User: A phenylalanine near the end of the target chain lies in a binding site otherwise rich in tyrosines and glutamates. The target is a DUF3785 domain-containing protein from Eubacteriales, possibly just one domain of it.

Target sequence: MSYKFTFEEKEYDLNEEKLVGFFNDEENEILGIDENKILDMLNNSTEVDFEKTYYKEVCENCLAGKAEKKKVFDYLEYYFYVYSKNGTYVSSNISNEYDGLSFTRLERQKTVDTSYIVTINVCAHCGDFTIEIEKFEL

Starting minibinder, 82 residues: QSPIEKDLEKKFERAKEAVEKDAGSEKAKLLFLKFMKKVAKAAAEGDASPEMIQAALALVSESKYDNKQIRYYADKLRNFLQ

Modelled complex:
């Protein structure tokens, strides 16, 4: 499975070979989600909107900017929510099926009980990426 | 001004606008968490001004968000001011 997008006239291809880390909240692991599920959610959404960000850590794969002695390095990031019931994935706020819904409404209906934020972080130079999932209560 | 500081200002303005429009919205909460993670990291690395840290804490108060992650980041920011 892959998710392809363009940012500032450059094409990116998020796929299994580019995934360098998948971090599911060790203390609050959500079941029923893996890389393919996340990429499928992105492919089926009209809400995906990566944005440029900067970190002091160079990309360990391509080391872009290190030889030029840069102090900050370019990344792309996207955040979204996923929801679970009894520790297993149920839904996401970026799904088309959740148009007009909310976590609060679904929680009142007992369809979900926990929310998580998913962070996708992409090296702007080589496209290597990480997925981090962490419990987030509002 | 560094790219990190400019990025923080941009993320702050997006989070503030969303919170003022509807703090209870999922979009506002998402943008706010994104901003809080960034400013806390930047503060720890010496890349966030005291003015930005104070602005972040004021937005925490205005939003009335009260969860563990927001309290964690807010506490870290208060420590960097002192």
């Amino acid at each position: 499975m892959s998710y392809k997008f363009t940012f500032e006239e450059k094409e990116y291809d998020l796929n299994e070979e580019k995934l360098v880390g998948f971090f599911n909240d060790e203390e609050n692991e959500i079941l029923g989600i893996d890389e393919n599920k996340i990429l499928d959610m992105l492919n089926n959404s009209t809400e995906v909107d990566f944005e440029k960000t900067y970190y002091k850590e160079v990309c360990e794969n391509c080391l872009a900017g290190k030889a030029e002695k840069k102090k900050v390095f370019d990344y792309l990031e996207y955040y979204f929510y996923v929801y679970s019931k009894n520790g297993t994935y149920v839904s996401s706020n970026i799904s088309n099926e959740y148009d007009g819904l909310s976590f609060t409404r679904l929680e009142r209906q007992k369809t979900v009980d926990t929310s998580y934020i998913v962070t996708i972080n992409v090296c702007a130079h080589c496209g290597d990426f990480t997925i981090e999932i962490e419990k987030f209560e509002l | 001004q560094s790219p990190i500081e400019k990025d923080l200002e941009k993320k702050f303005e997006r989070a503030k606008e969303a919170v003022e429009k509807d703090a209870g919205s999922e979009k506002a909460k998402l943008l706010f968490l994104k901003f809080m993670k960034k400013v806390a990291k930047a503060a720890a690395e010496g890349d966030a001004s005291p003015e930005m840290i104070q602005a972040a804490l004021a937005l925490v108060s205005e939003s009335k968000y009260d969860n563990k992650q927001i309290r964690y980041y807010a506490d870290k920011l208060r420590n960097f001011l002192q």

How are its variants judged?

Model: All structures and binding outcomes here are computed, not measured. Each variant adds one mutation to the best design so far and is compared with it.

User: What does K37I, in the binder's second helix, do?

Model: It is predicted to bind far worse and is dropped. Lys37 forms salt bridges with the target's Glu132 and Glu134, which uncharged isoleucine cannot do. The variant has no reliable modelled placement, so its contacts are unknown.

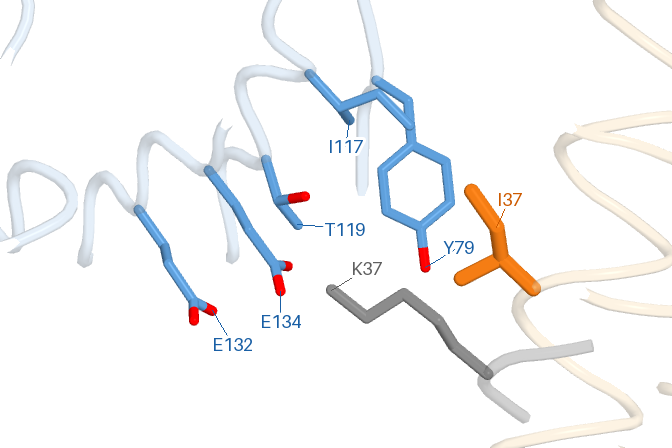
K37I near the target's Glu132 and Glu134, with the old side chain gray, the new one orange and target residues blue. Throughout, dashed lines are the polar contacts of just the one model drawn; the text follows the consensus of the predictions, so the two can differ.

User: And K29Y, in the same helix?

Model: Predicted binding is much worse, so Lys29 stays. The lysine rests against the target's Leu138. A rigid ring may fit poorly there, but the complex is too uncertain to show why.

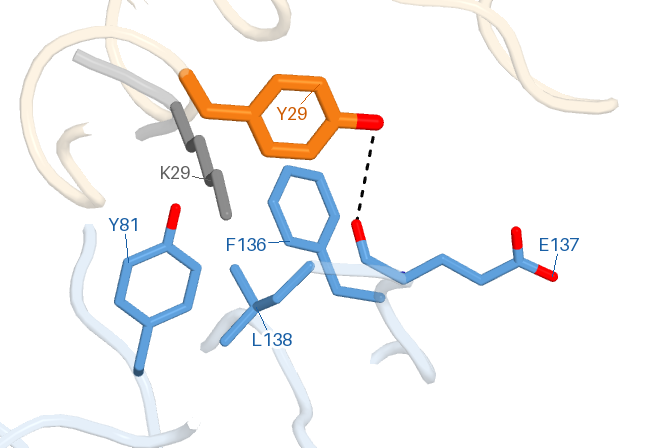
K29Y with the target's Phe136 and Leu138.

User: What about R14Y, in the first helix?

Model: This variant is predicted to bind better and becomes the best design so far. Arg14 forms a salt bridge with the target's Glu51, whereas Tyr14 makes no lasting contact with the target. The contacts do not explain the gain.

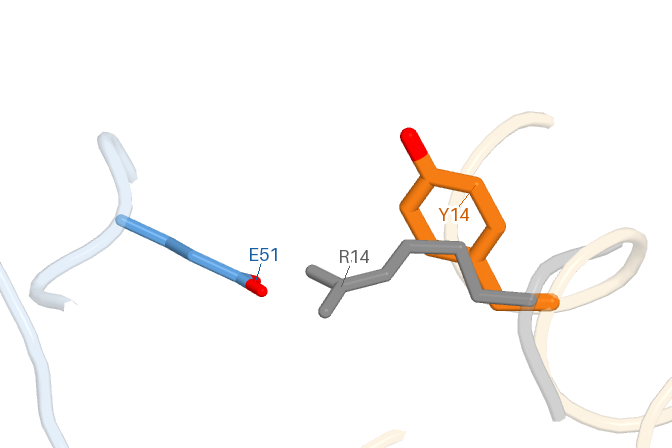
R14Y with the target's Glu51.

User: How does K37R fare?

Model: It is expected to bind far worse and is set aside. In the R14Y design, Lys37 pairs with the target's Glu134, while the arginine variant yields no trustworthy arrangement. Since arginine keeps the charge, lysine's slimmer tip probably matters too.

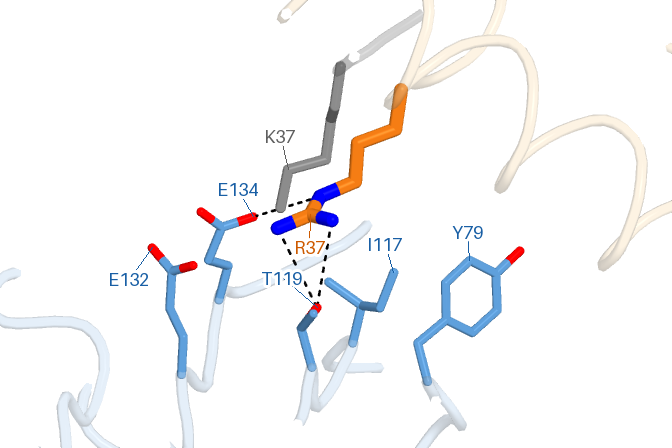
K37R with the target's Glu132 and Glu134.

User: And D7N, in the first helix?

Model: The prediction is far worse binding, so Asp7 remains. Asparagine still lies against the target's Tyr54 but loses the hydrogen bond to Thr53, although binder Lys11 gains a salt bridge with target Glu51. The charged carboxylate is probably the better hydrogen-bond acceptor here.

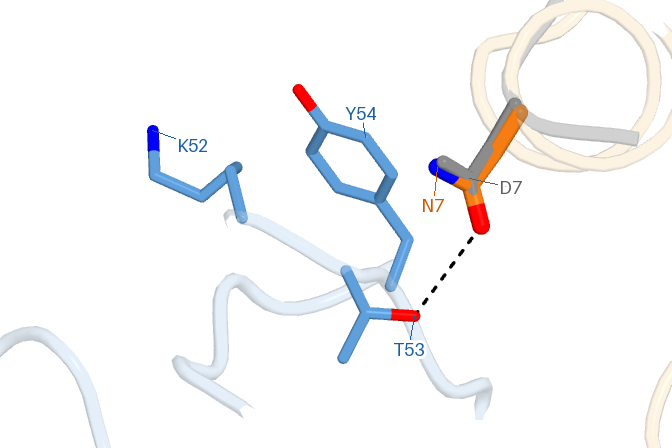
D7N with the target's Thr53 and Tyr54.

User: What happens with K38H, in the second helix?

Model: It is predicted to bind far better, making R14Y+K38H the best design so far. Lys38 hydrogen-bonds to the target's Thr53 and Tyr55 and forms a salt bridge with Glu77. Histidine nestles against Thr53 and Tyr55 and hydrogen-bonds to Tyr55 and Glu77, so its compact polar ring seems to supply both packing and bonding. The binder's Lys11 also gains a hydrogen bond to Thr53, and its Lys37 regains the bridge to Glu132.

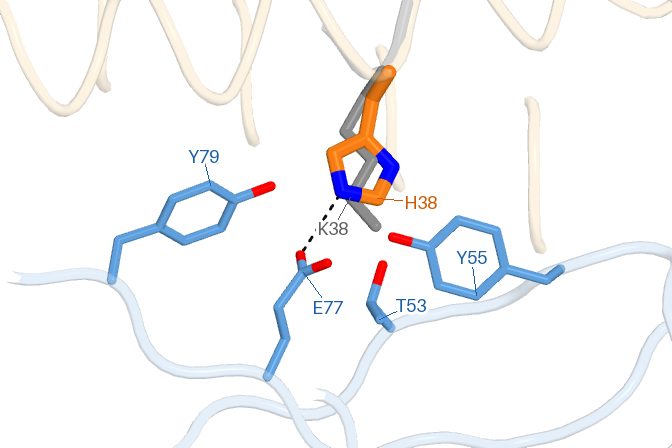
K38H with the target's Thr53, Tyr55 and Glu77.

User: What about E26D, also in the second helix?

Model: Predicted binding is about the same, and Glu26 is kept. Both residues bond through their backbone to the target's Tyr81, accept a hydrogen bond from the Phe103 backbone and touch Leu138. The shorter aspartate gives up the Tyr98 hydrogen bond and the Ser102 contact but leans on Tyr81, apparently an even trade.

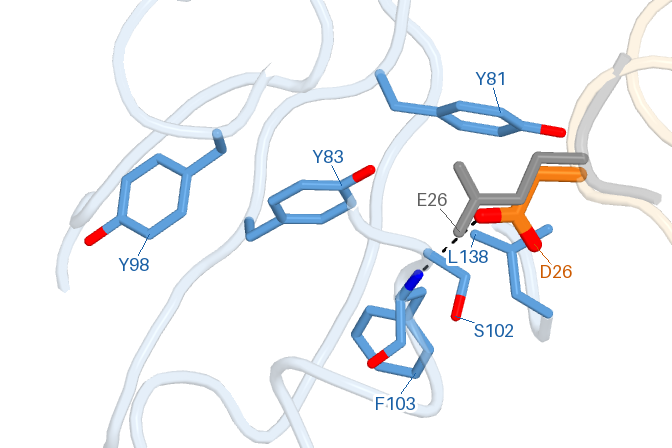
E26D with the target's Tyr81, Tyr98, Ser102 and Phe103.

User: And E26G?

Model: Glycine is predicted to bind far worse and is not kept. Only the backbone bond to the target's Tyr81 survives at this position, and the binder's Ile4 and Asp47 lose packing on target Tyr54 and Lys56. The bond to Phe103, shared by both acids, may be important, and glycine may also loosen the helix.

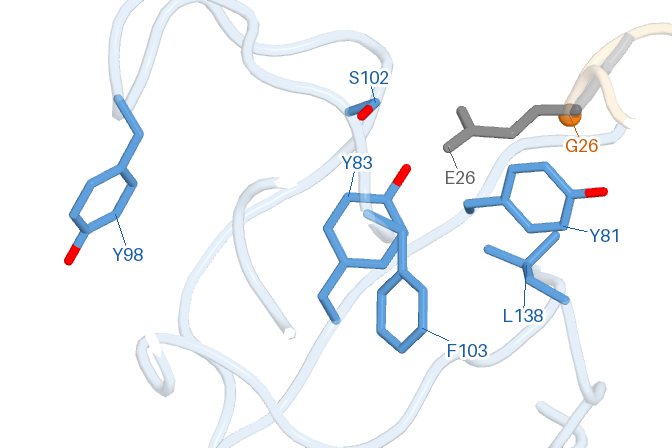
E26G with the target's Tyr81, Tyr98 and Phe103.

User: How does Q69Y, in the fourth helix, compare?

Model: Much worse binding is expected, so it is discarded. Gln69 hydrogen-bonds to the backbone of the target's Lys135 and Glu137 and lies against Lys135 and Phe136. Tyrosine keeps all but the Glu137 bond. Elsewhere, binder Glu26 gains a bond to target Tyr83, but the binder's Ile4, Lys29 and Lys37 lose contact with Tyr54, Phe136 and Glu132, respectively. The large ring may shift the whole binder.

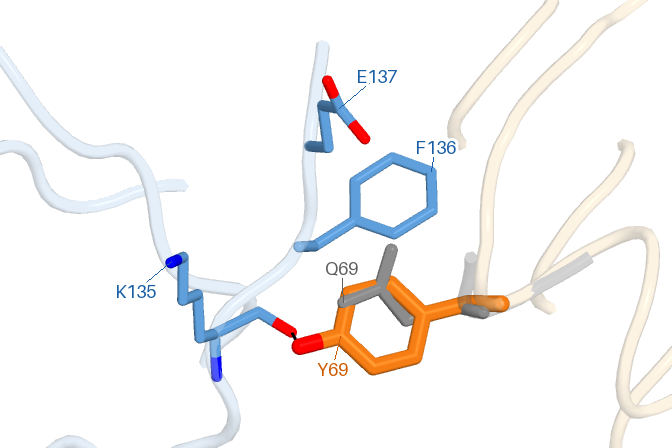
Q69Y with the target's Lys135, Phe136 and Glu137.

User: What does L33K, in the second helix, do?

Model: It leaves predicted binding essentially unchanged, and Leu33 stays. Like leucine, lysine's hydrocarbon stem covers the target's Ile117 and Phe136. Its tip forms a salt bridge with Glu134, but binder Lys37 loses its own bridge there, so the two effects may cancel.

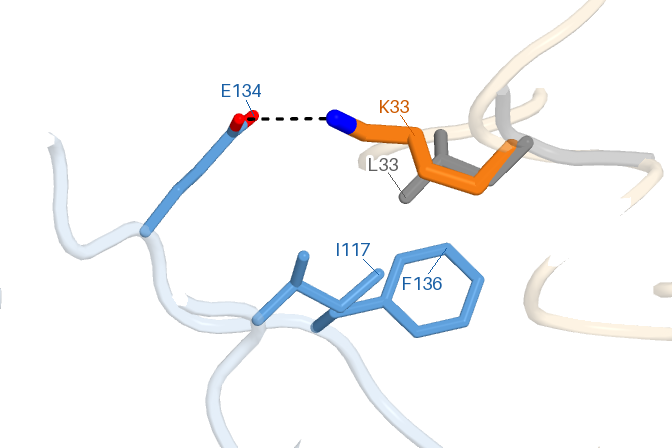
L33K with the target's Ile117, Glu134 and Phe136.

User: And K29R?

Model: This one is predicted to bind worse, so lysine is retained. Arginine preserves Lys29's current packing on the target's Phe136 and Leu138 and adds a hydrogen bond to the Leu138 backbone. These contacts leave the decline unexplained, though both replacements at this position are bulkier than lysine.

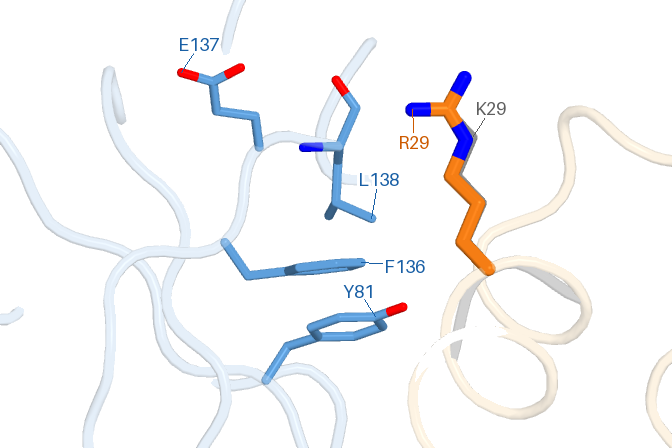
K29R with the target's Phe136 and Leu138.

User: What about L30I, next door?

Model: Binding is predicted to be far worse, and Leu30 stays. Leucine fits against the target's Tyr79, Tyr81 and Ile117, with a backbone bond to Tyr81. Isoleucine keeps only the Tyr81 packing. Binder Glu26 also loses its Tyr81 bond and Leu138 contact, despite new contacts farther away. Branching closer to the backbone probably keeps isoleucine from filling the same space.

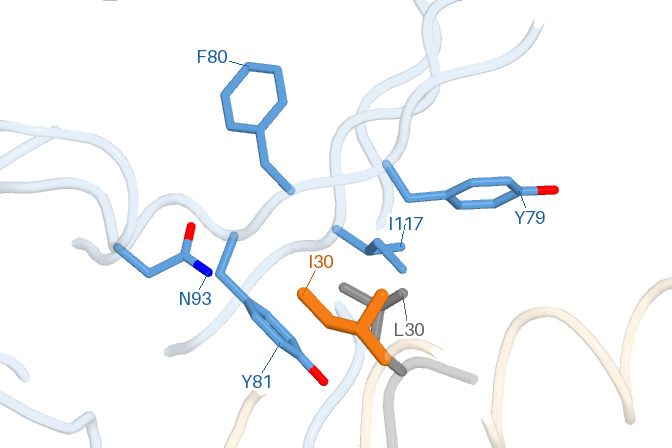
L30I with the target's Tyr79, Tyr81 and Ile117.

User: How does Q69L fare?

Model: It is predicted to bind better, so R14Y+K38H+Q69L is now the best design so far. Leucine gives up both of glutamine's hydrogen bonds and packs against the target's Glu134 and Phe136, suggesting that a medium-sized nonpolar side chain suits this spot. The binder's Lys37 also gains a hydrogen bond to target Thr119, its Asn67 touches Phe136, and its Lys68 forms a salt bridge with Glu27.

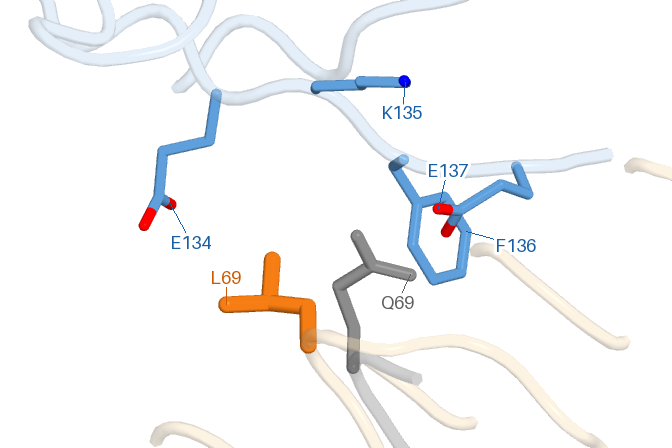
Q69L with the target's Glu134 and Phe136.

User: And K34L, in the second helix?

Model: The variant is expected to bind far worse and is dropped. Lys34 lies along the target's Tyr79 and Glu51 and pairs with the Glu51 charge. Leucine keeps only Tyr79, and binder Lys68 loses its bridge to target Glu27. This position seems to need a charged tip as well as a nonpolar stem.

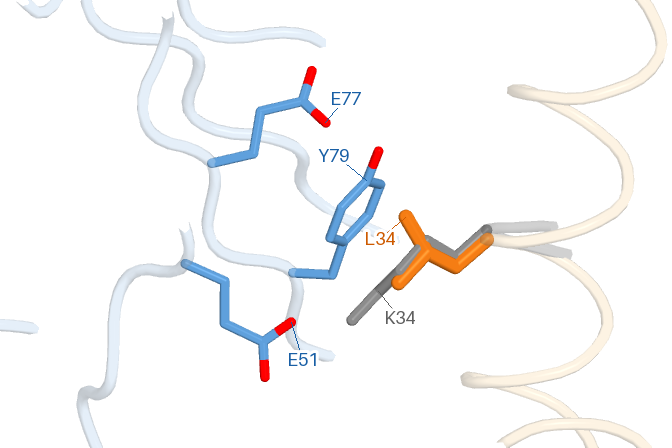
K34L with the target's Glu51 and Tyr79.

User: What happens with L33F?

Model: Little changes in predicted binding, so leucine remains. Phenylalanine keeps the target's Ile117 and Phe136 and also reaches Tyr79. However, binder Leu30 loses Ile117 and binder Lys37 loses Glu134, so the ring seems to gain contact at its neighbours' expense.

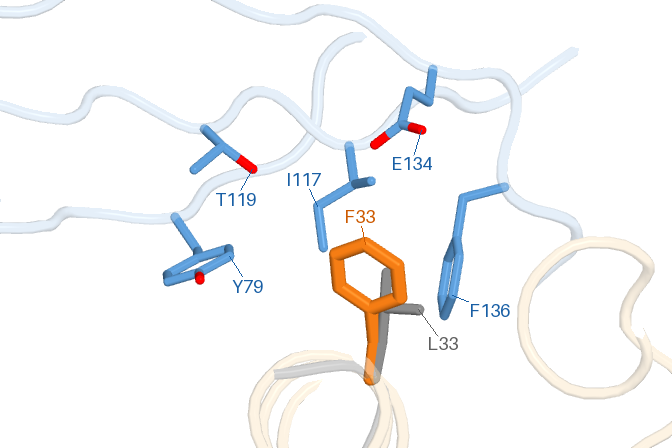
L33F with the target's Tyr79, Ile117 and Phe136.

User: And L69G?

Model: It is predicted to bind far worse, and Leu69 stays. Glycine loses the target's Glu134 and only grazes Phe136. Binder Glu26 swaps its contacts with target Tyr81 and Leu138 for a bond to Tyr83, and binder Ile4 leaves Tyr54. Removing the side chain probably costs both packing and helix stability.

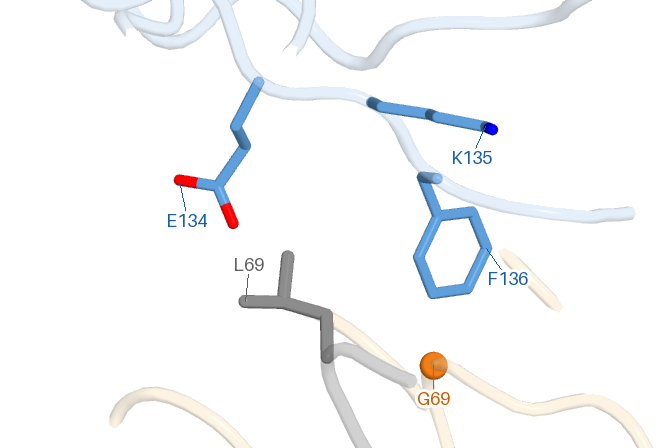
L69G with the target's Glu134 and Phe136.

User: Which design comes out best overall?

Model: R14Y+K38H+Q69L is predicted to bind far better than the starting design, with a confidently modelled interface.

Its sequence is: QSPIEKDLEKKFEYAKEAVEKDAGSEKAKLLFLKFMKHVAKAAAEGDASPEMIQAALALVSESKYDNKLIRYYADKLRNFLQ

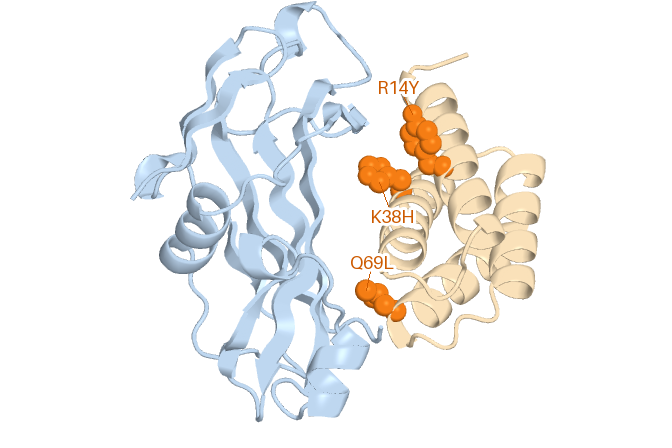
The final complex, with the target pale blue, the binder pale orange and the side chains that differ from the start as orange spheres.

User: What does this target want from a binder?

Model: The predictions favor an interface carried mainly by the second helix. Binder Leu30 fits the target's Tyr79, Tyr81 and Ile117, and His38 both packs and bonds among Thr53, Tyr55 and Glu77. Lysines suit binder positions 34 and 37, facing Glu51 and the Glu132 and Glu134 pair. Position 26 takes either acid near the target's Phe103 backbone.

Around the target's Phe136, the predictions favor binder Lys29 and Leu69, while position 33 accepts leucine, lysine or phenylalanine. In the first helix they favor Asp7 against target Thr53, and Tyr14 for reasons the contacts do not reveal.

They argue against glycine at binder positions 26 and 69, tyrosine at 29 and 69, and nonpolar replacements at 34 and 37. Even the conservative D7N, K29R, L30I and K37R lower predicted binding, so exact side-chain shape and charge appear to matter at those positions.